# Mutating a nanobody against a mixed polar and nonpolar site

A surface that places acidic side chains beside basic ones, with nonpolar patches and exposed backbone between them, poses a problem of placement: a group that complements one residue may conflict with its neighbor. The site considered here belongs to superoxide dismutase from Spirochaetes bacterium GWF1_51_8, possibly to one domain of it, and the binder was a 112-residue nanobody. All structures and binding effects below were computed, and none was measured.

Target sequence: MKILAISKLLPGVELERLQPFFKSEAEHAWRNYECGIFRELYMIGDRRGAVIILECSDTEEAKAIMGELPLVKEKLIDFDYIPLTPFIPFTSLFGK

Starting nanobody: EVQLVESGGGLVQAGGSLRLSCVASGIPFEISGHAWYRQPPGNERDWVATIPFDSEFYADSVKGRFTVSRDNAKNTLYLQMNSLEPEDTATYYCWDHKHQIWGQGTLVTVSS

Co-folded model of the target and the binder:
Amino acid sequence: MKILAISKLLPGVELERLQPFFKSEAEHAWRNYECGIFRELYMIGDRRGAVIILECSDTEEAKAIMGELPLVKEKLIDFDYIPLTPFIPFTSLFGK
Amino acid sequence: EVQLVESGGGLVQAGGSLRLSCVASGIPFEISGHAWYRQPPGNERDWVATIPFDSEFYADSVKGRFTVSRDNAKNTLYLQMNSLEPEDTATYYCWDHKHQIWGQGTLVTVSS
């Protein structure tokens, strides 16, 4: 199953607090991308934050994996999780 | 061609132990993340454990009883299952994250 994870800064956290962790965060993100758990990664184009598409079974698995990211461990960011399903309306094109 | 083959399932009494194996072929094993899932009879598939590279993650229902590990030289993923309970009865599947493929599954039956 695909899960959409949307990052958010925790309340009261200034962006400068994240700078010491940017490289280690990128290293963890790269490893998860390379091994196939992070399928797609984007920066949000009109506001601060990132979007990650995970391949995992549910939000329990997603939260466990994302909890090891340096920025999450340091309590600087968190994620909102949105489970995704296939685009069901397309099935109307192929069945009766 | 990527293929995953699970083995080590069987019938075991409650409180017992089993070790499951999943042998990968057709790709470099060590560059992919792997996971174990299980499907109890008549139920949805549940997450068991995930090993992306060096870290291990477990569902709450198996923490402290199950251990996921891998041997890159043998292209093999393992699941050590201890203190088995009847609720652990399921078909166990291994999963390759990078190629998004399933194994065929191995049945574990835990009798009371």

Residues are numbered sequentially along each chain, not by an antibody scheme. Every mutation was made in the nanobody, and each mutant was compared with the reference, the best design up to that point.

## I31Q

I31, in CDR1, only grazed target E34 and C35. Replacing it with glutamine was predicted to be tolerated, with no clear change in binding, and the starting design remained the reference. Q31 was equally peripheral, which probably explains why its polarity mattered little.

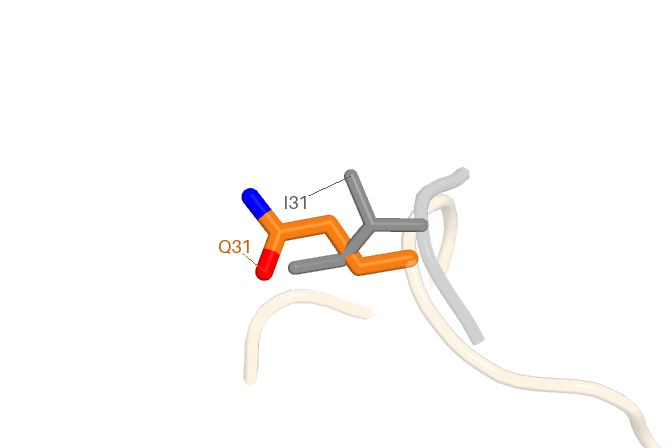
Close-up of I31Q, with the old side chain gray and the new one orange; target residues, blue in these views, are too distant here to be drawn. Each close-up shows one of several predicted models, with close polar atoms joined by dashes; the text follows the consensus of the predictions, so the two can differ.

## G33R/F57W

G33 in CDR1 made a backbone-to-backbone hydrogen bond with target C35, while F57 in CDR2 lay against target A64, I65 and E68. Enlarging both was predicted to impair binding severely. No reliable pose emerged, so crowding at either position remained only a possibility.

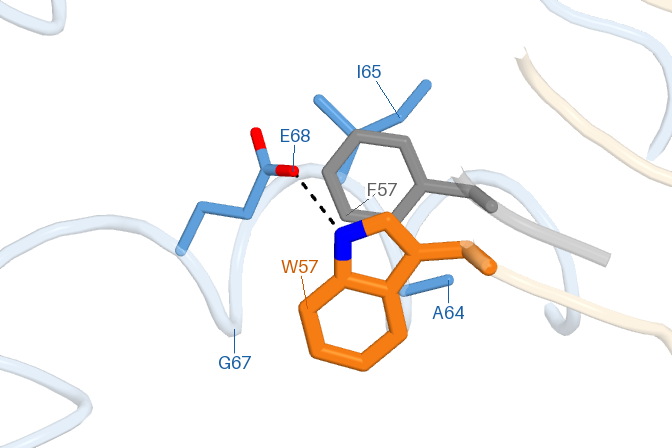
F57W with target A64, I65, G67 and E68.

## S32Y/T50E

S32 in CDR1 brushed target C35, and T50 in CDR2 hydrogen-bonded to target E61. The pair of mutations was computed to be strongly unfavorable. The mutant could not be placed with confidence. A carboxylate at position 50 might repel target E61, although the bulky tyrosine could also have contributed.

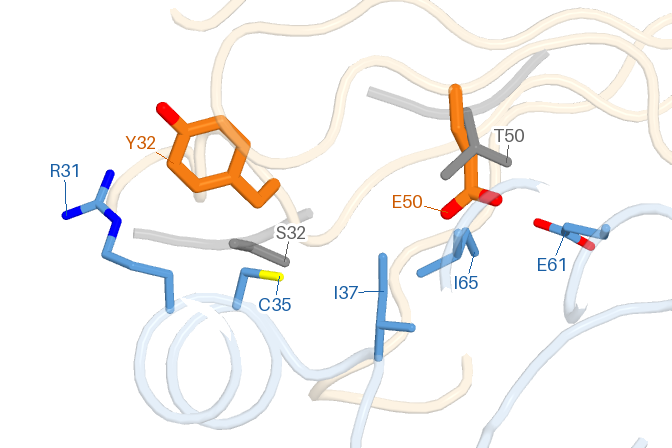
T50E and S32Y, laid onto the reference pose, with target R31, C35, I37, E61 and I65.

## F53L/Q100R

F53 in CDR2 rested on target R31. Q100 in CDR3 hydrogen-bonded to target R39 and E55 and packed against the former. The predicted effect was positive, and this mutant became the reference. L53 touched both R31 and C35 of the target, while R100 formed a salt bridge with E55 despite the nearby positive charges of target K2 and R39. Either the ion pair or the added packing could account for the gain.

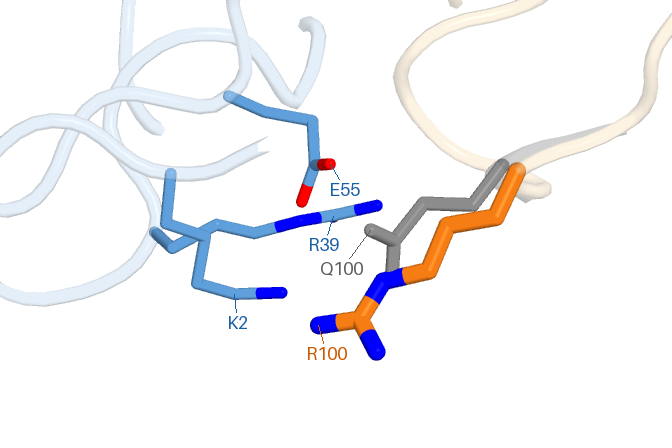
Q100R with target K2, R39 and E55.

## S32N/R100S

These mutations changed S32, at the fringe of target C35, and R100, the partner of target E55. The mutant ranked worse in predicted binding. N32 stayed marginal, and S100 hydrogen-bonded to target R39 instead of pairing with E55. Nanobody H97 also lost contacts with target G36 and E55, though it and nanobody Y37 gained hydrogen bonds elsewhere. The missing salt bridge was a plausible cause, but it was not tested alone.

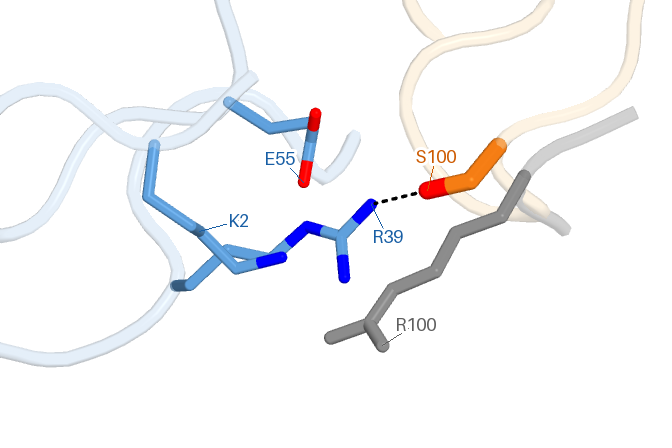
R100S with target K2, R39 and E55.

## H97L

H97 in CDR3 packed against target G36 and I37, hydrogen-bonded to the backbone of target E55, and used its own backbone to bond with target R39. Leucine here was predicted to be damaging. The model gave no dependable pose, but a purely nonpolar side chain may be a poor match for such polar surroundings.

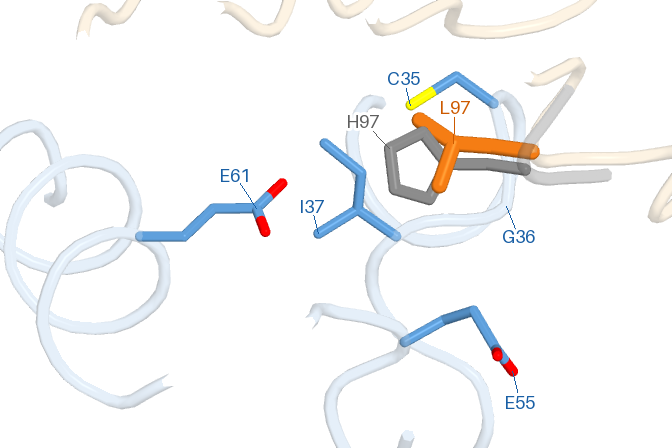
H97L with target C35, G36, I37, E55 and E61.

## F57P/K98R/R100H

F57 covered target A64, I65 and E68, K98 in CDR3 hydrogen-bonded to the backbone of target E34, and R100 paired with target E55. The triple mutant was computed to be unfavorable. Its binding mode was uncertain. Proline removes an aromatic surface and histidine is mostly uncharged, but no single mutation could be blamed.

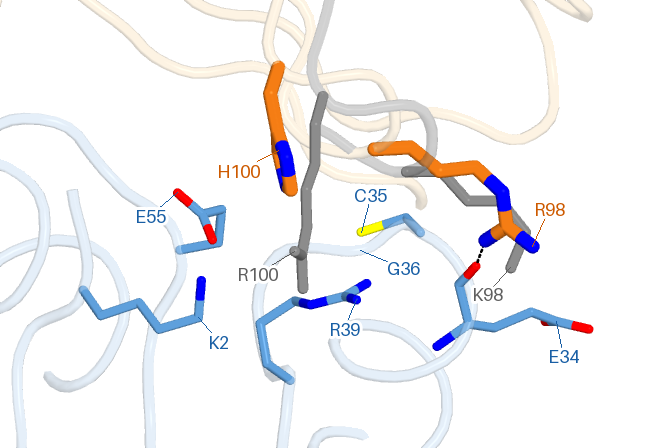
K98R and R100H with target K2, E34, C35, G36, R39 and E55.

## F57Y

This mutation added only a hydroxyl to the ring lying on target A64, I65 and E68. It was predicted to impair binding. Y57 touched the same residues, so the contacts did not explain the loss; the hydroxyl may have been partly buried without a partner.

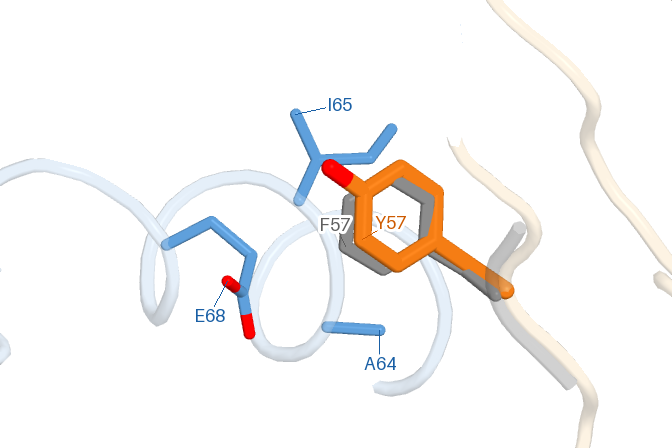
F57Y with target A64, I65 and E68.

## H97K

Lysine replaced the histidine that contacted target G36, I37, R39 and E55. The mutation was predicted to improve binding greatly and was carried forward. K97 kept the hydrogen bonds to R39 and the E55 backbone, packed on I37 and E55, and formed a salt bridge with target E61. Neighboring K98 also settled against target C35 and G36. A flexible, positively charged side chain able to reach E61 most likely supplied the advantage.

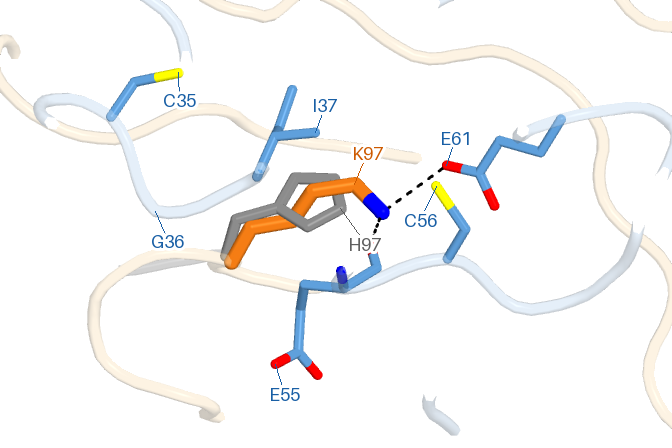
H97K with target C35, G36, I37, E55, C56 and E61.

## G33I/R100G

G33 bonded to the backbone of target C35, while R100 lay on target R39 and paired with E55. The predicted effect of mutating both was strongly negative. Neither I33 nor G100 held a stable contact. Nanobody L53 shifted from target C35 to R31, and F57 lost target I65. Two anchoring points had apparently been given up at once.

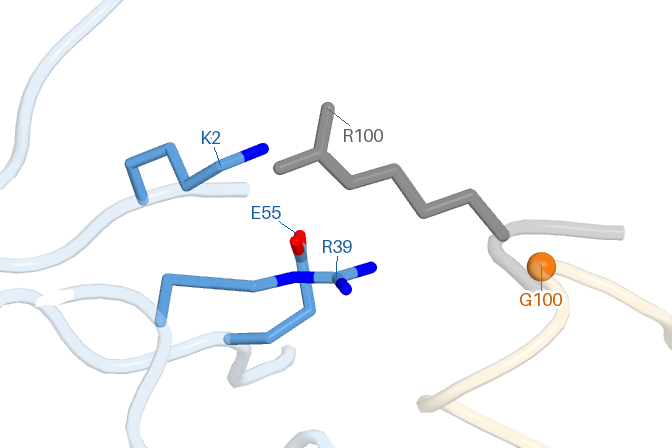
R100G with target K2, R39 and E55.

## F57Y/K97Y

Tyrosines replaced F57, on target A64, I65 and E68, and K97, the partner of target E61. This mutant ranked far worse in predicted binding. Y57 retained the same neighbors, whereas Y97 packed on target G36, I37 and E55 but offered E61 only a hydrogen bond. Nanobody Y37 also ceased to pack on E61. The lost charge probably compounded the cost already seen for F57Y.

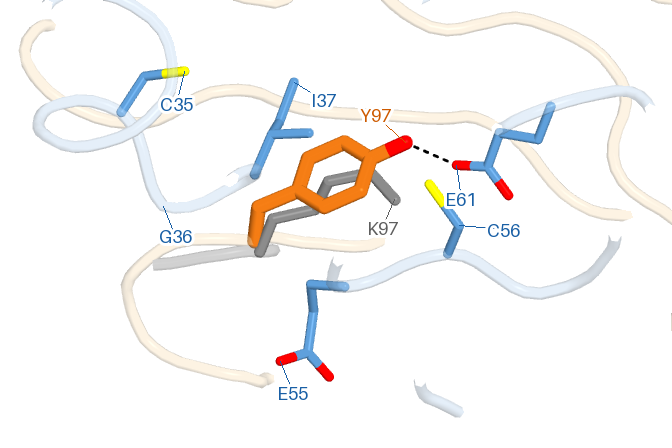
K97Y in the double mutant, with target C35, G36, I37, E55, C56 and E61.

## K97Y

Here K97, with its salt bridge to target E61, was replaced on its own. The change was computed to be unfavorable, though less so than the double mutation. Y97 hydrogen-bonded to E61 and kept the backbone bond to target R39, but nanobody Y37 lost its packing on E61, T50 its hydrogen bond to E61, and K98 its packing on target C35. A neutral ring seemed unable to substitute for the charge, and may have displaced its neighbors.

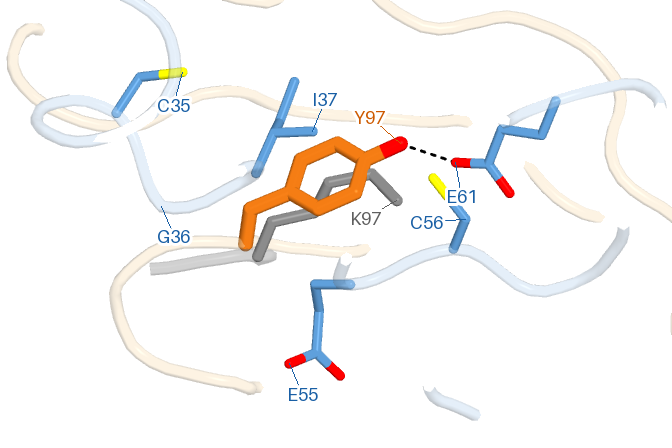
K97Y with target C35, G36, I37, E55, C56 and E61.

## L53F/K98S

L53 touched target C35, while K98 packed on target C35 and G36 and made hydrogen bonds with E34 and R39. Restoring phenylalanine and shortening the lysine was predicted to impair binding. F53 returned to target R31, S98 made only a hydrogen bond to the C35 backbone, and nanobody R100 touched target E55 without a salt bridge. Poorer coverage of C35 and the lost ion pair may both have mattered.

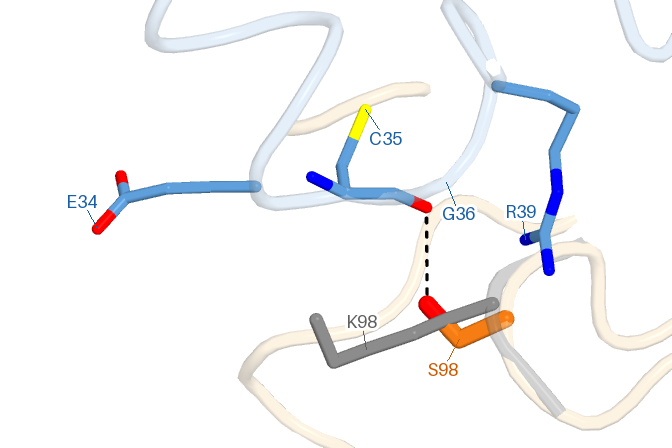
K98S with target E34, C35, G36 and R39.

## I31L

I31 still made only glancing contact with target E34 and C35. The predicted effect of leucine was neutral, and the reference was unchanged. L31 was just as loosely engaged, again suggesting that this position contributed little.

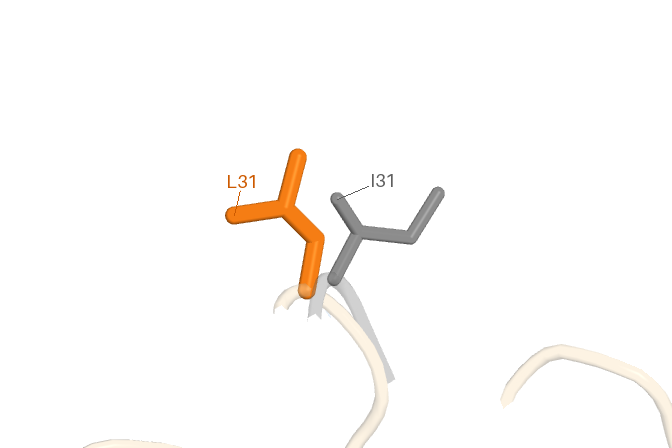
I31L, with no target residue near enough to be drawn.

## G33A/H34A/E56T

G33 met target C35 through its backbone, whereas H34 in CDR1 and E56 in CDR2 had no persistent target contact. The combination was predicted to be advantageous and became the reference. A33 preserved the backbone bond and added packing on target C35 and I37. Nanobody Y37 gained hydrogen bonds to the backbone of target S57 and D58, and packed on D58. The new methyl group may have filled a small space, although A34 and T56, still out of contact, could have helped indirectly.

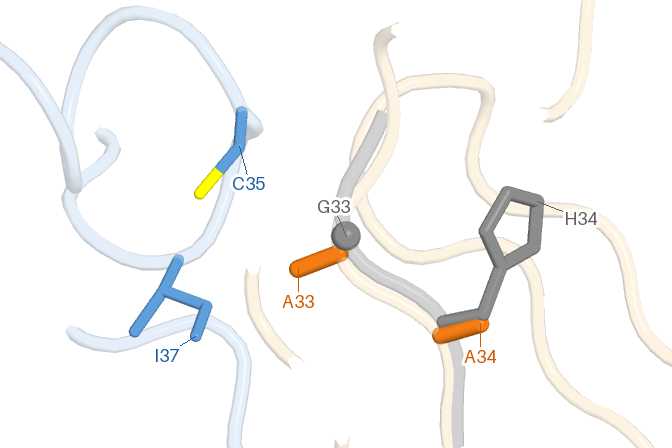
G33A and H34A with target C35 and I37.

## A33M/F57Y/R100H

A33 fitted against target C35 and I37, F57 against target A64, I65 and E68, and R100 against target R39 and E55. Changing all three was computed to be highly unfavorable. No trustworthy pose was found. F57Y had already carried a predicted cost, to which added bulk at position 33 and reduced charge at position 100 may have contributed further.

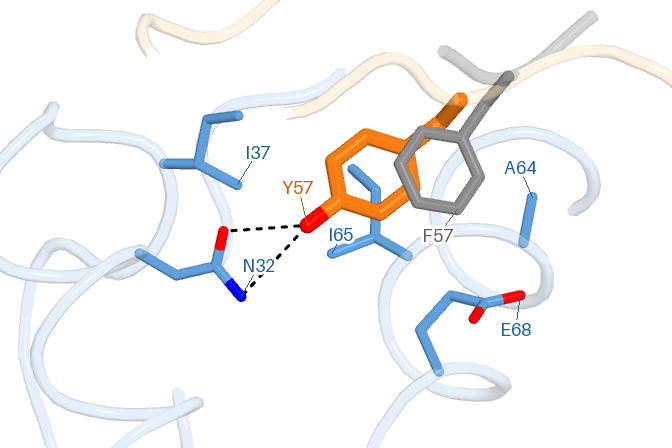
F57Y with target N32, I37, A64, I65 and E68.

## What the predictions favor at this site

The best design carried G33A/H34A/F53L/E56T/H97K/Q100R. It ranked far better than the start in predicted binding, and its interface was modelled with confidence.

Final nanobody: EVQLVESGGGLVQAGGSLRLSCVASGIPFEISAAAWYRQPPGNERDWVATIPLDSTFYADSVKGRFTVSRDNAKNTLYLQMNSLEPEDTATYYCWDKKHRIWGQGTLVTVSS

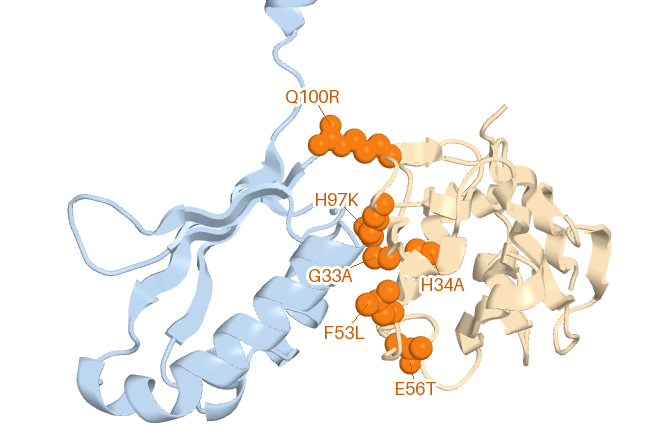
The final complex, with the target pale blue, the nanobody pale orange and the side chains that differ from the start as orange spheres.

The predictions most clearly favored lysine at nanobody position 97, pairing with target E61, over histidine, leucine or tyrosine. They also favored plain phenylalanine at 57, on target A64, I65 and E68. Less direct evidence, from combined mutations, supported arginine at 100 for target E55, and alanine at 33, leucine at 53 and lysine at 98 around target C35. Nanobody Y37, W47, T50 and W95 contacted the target's stretch from E55 to A64, and D54 paired with target R31, but none of these was varied alone.

The changes to avoid, on these predictions, were loss of the positive charge at 97 and a hydroxyl on the ring at 57. Large residues at 33, a carboxylate at 50 and replacements for R100 also appeared only in mutants that ranked worse, though always alongside other mutations. Position 31 accepted both polar and nonpolar side chains with little predicted effect.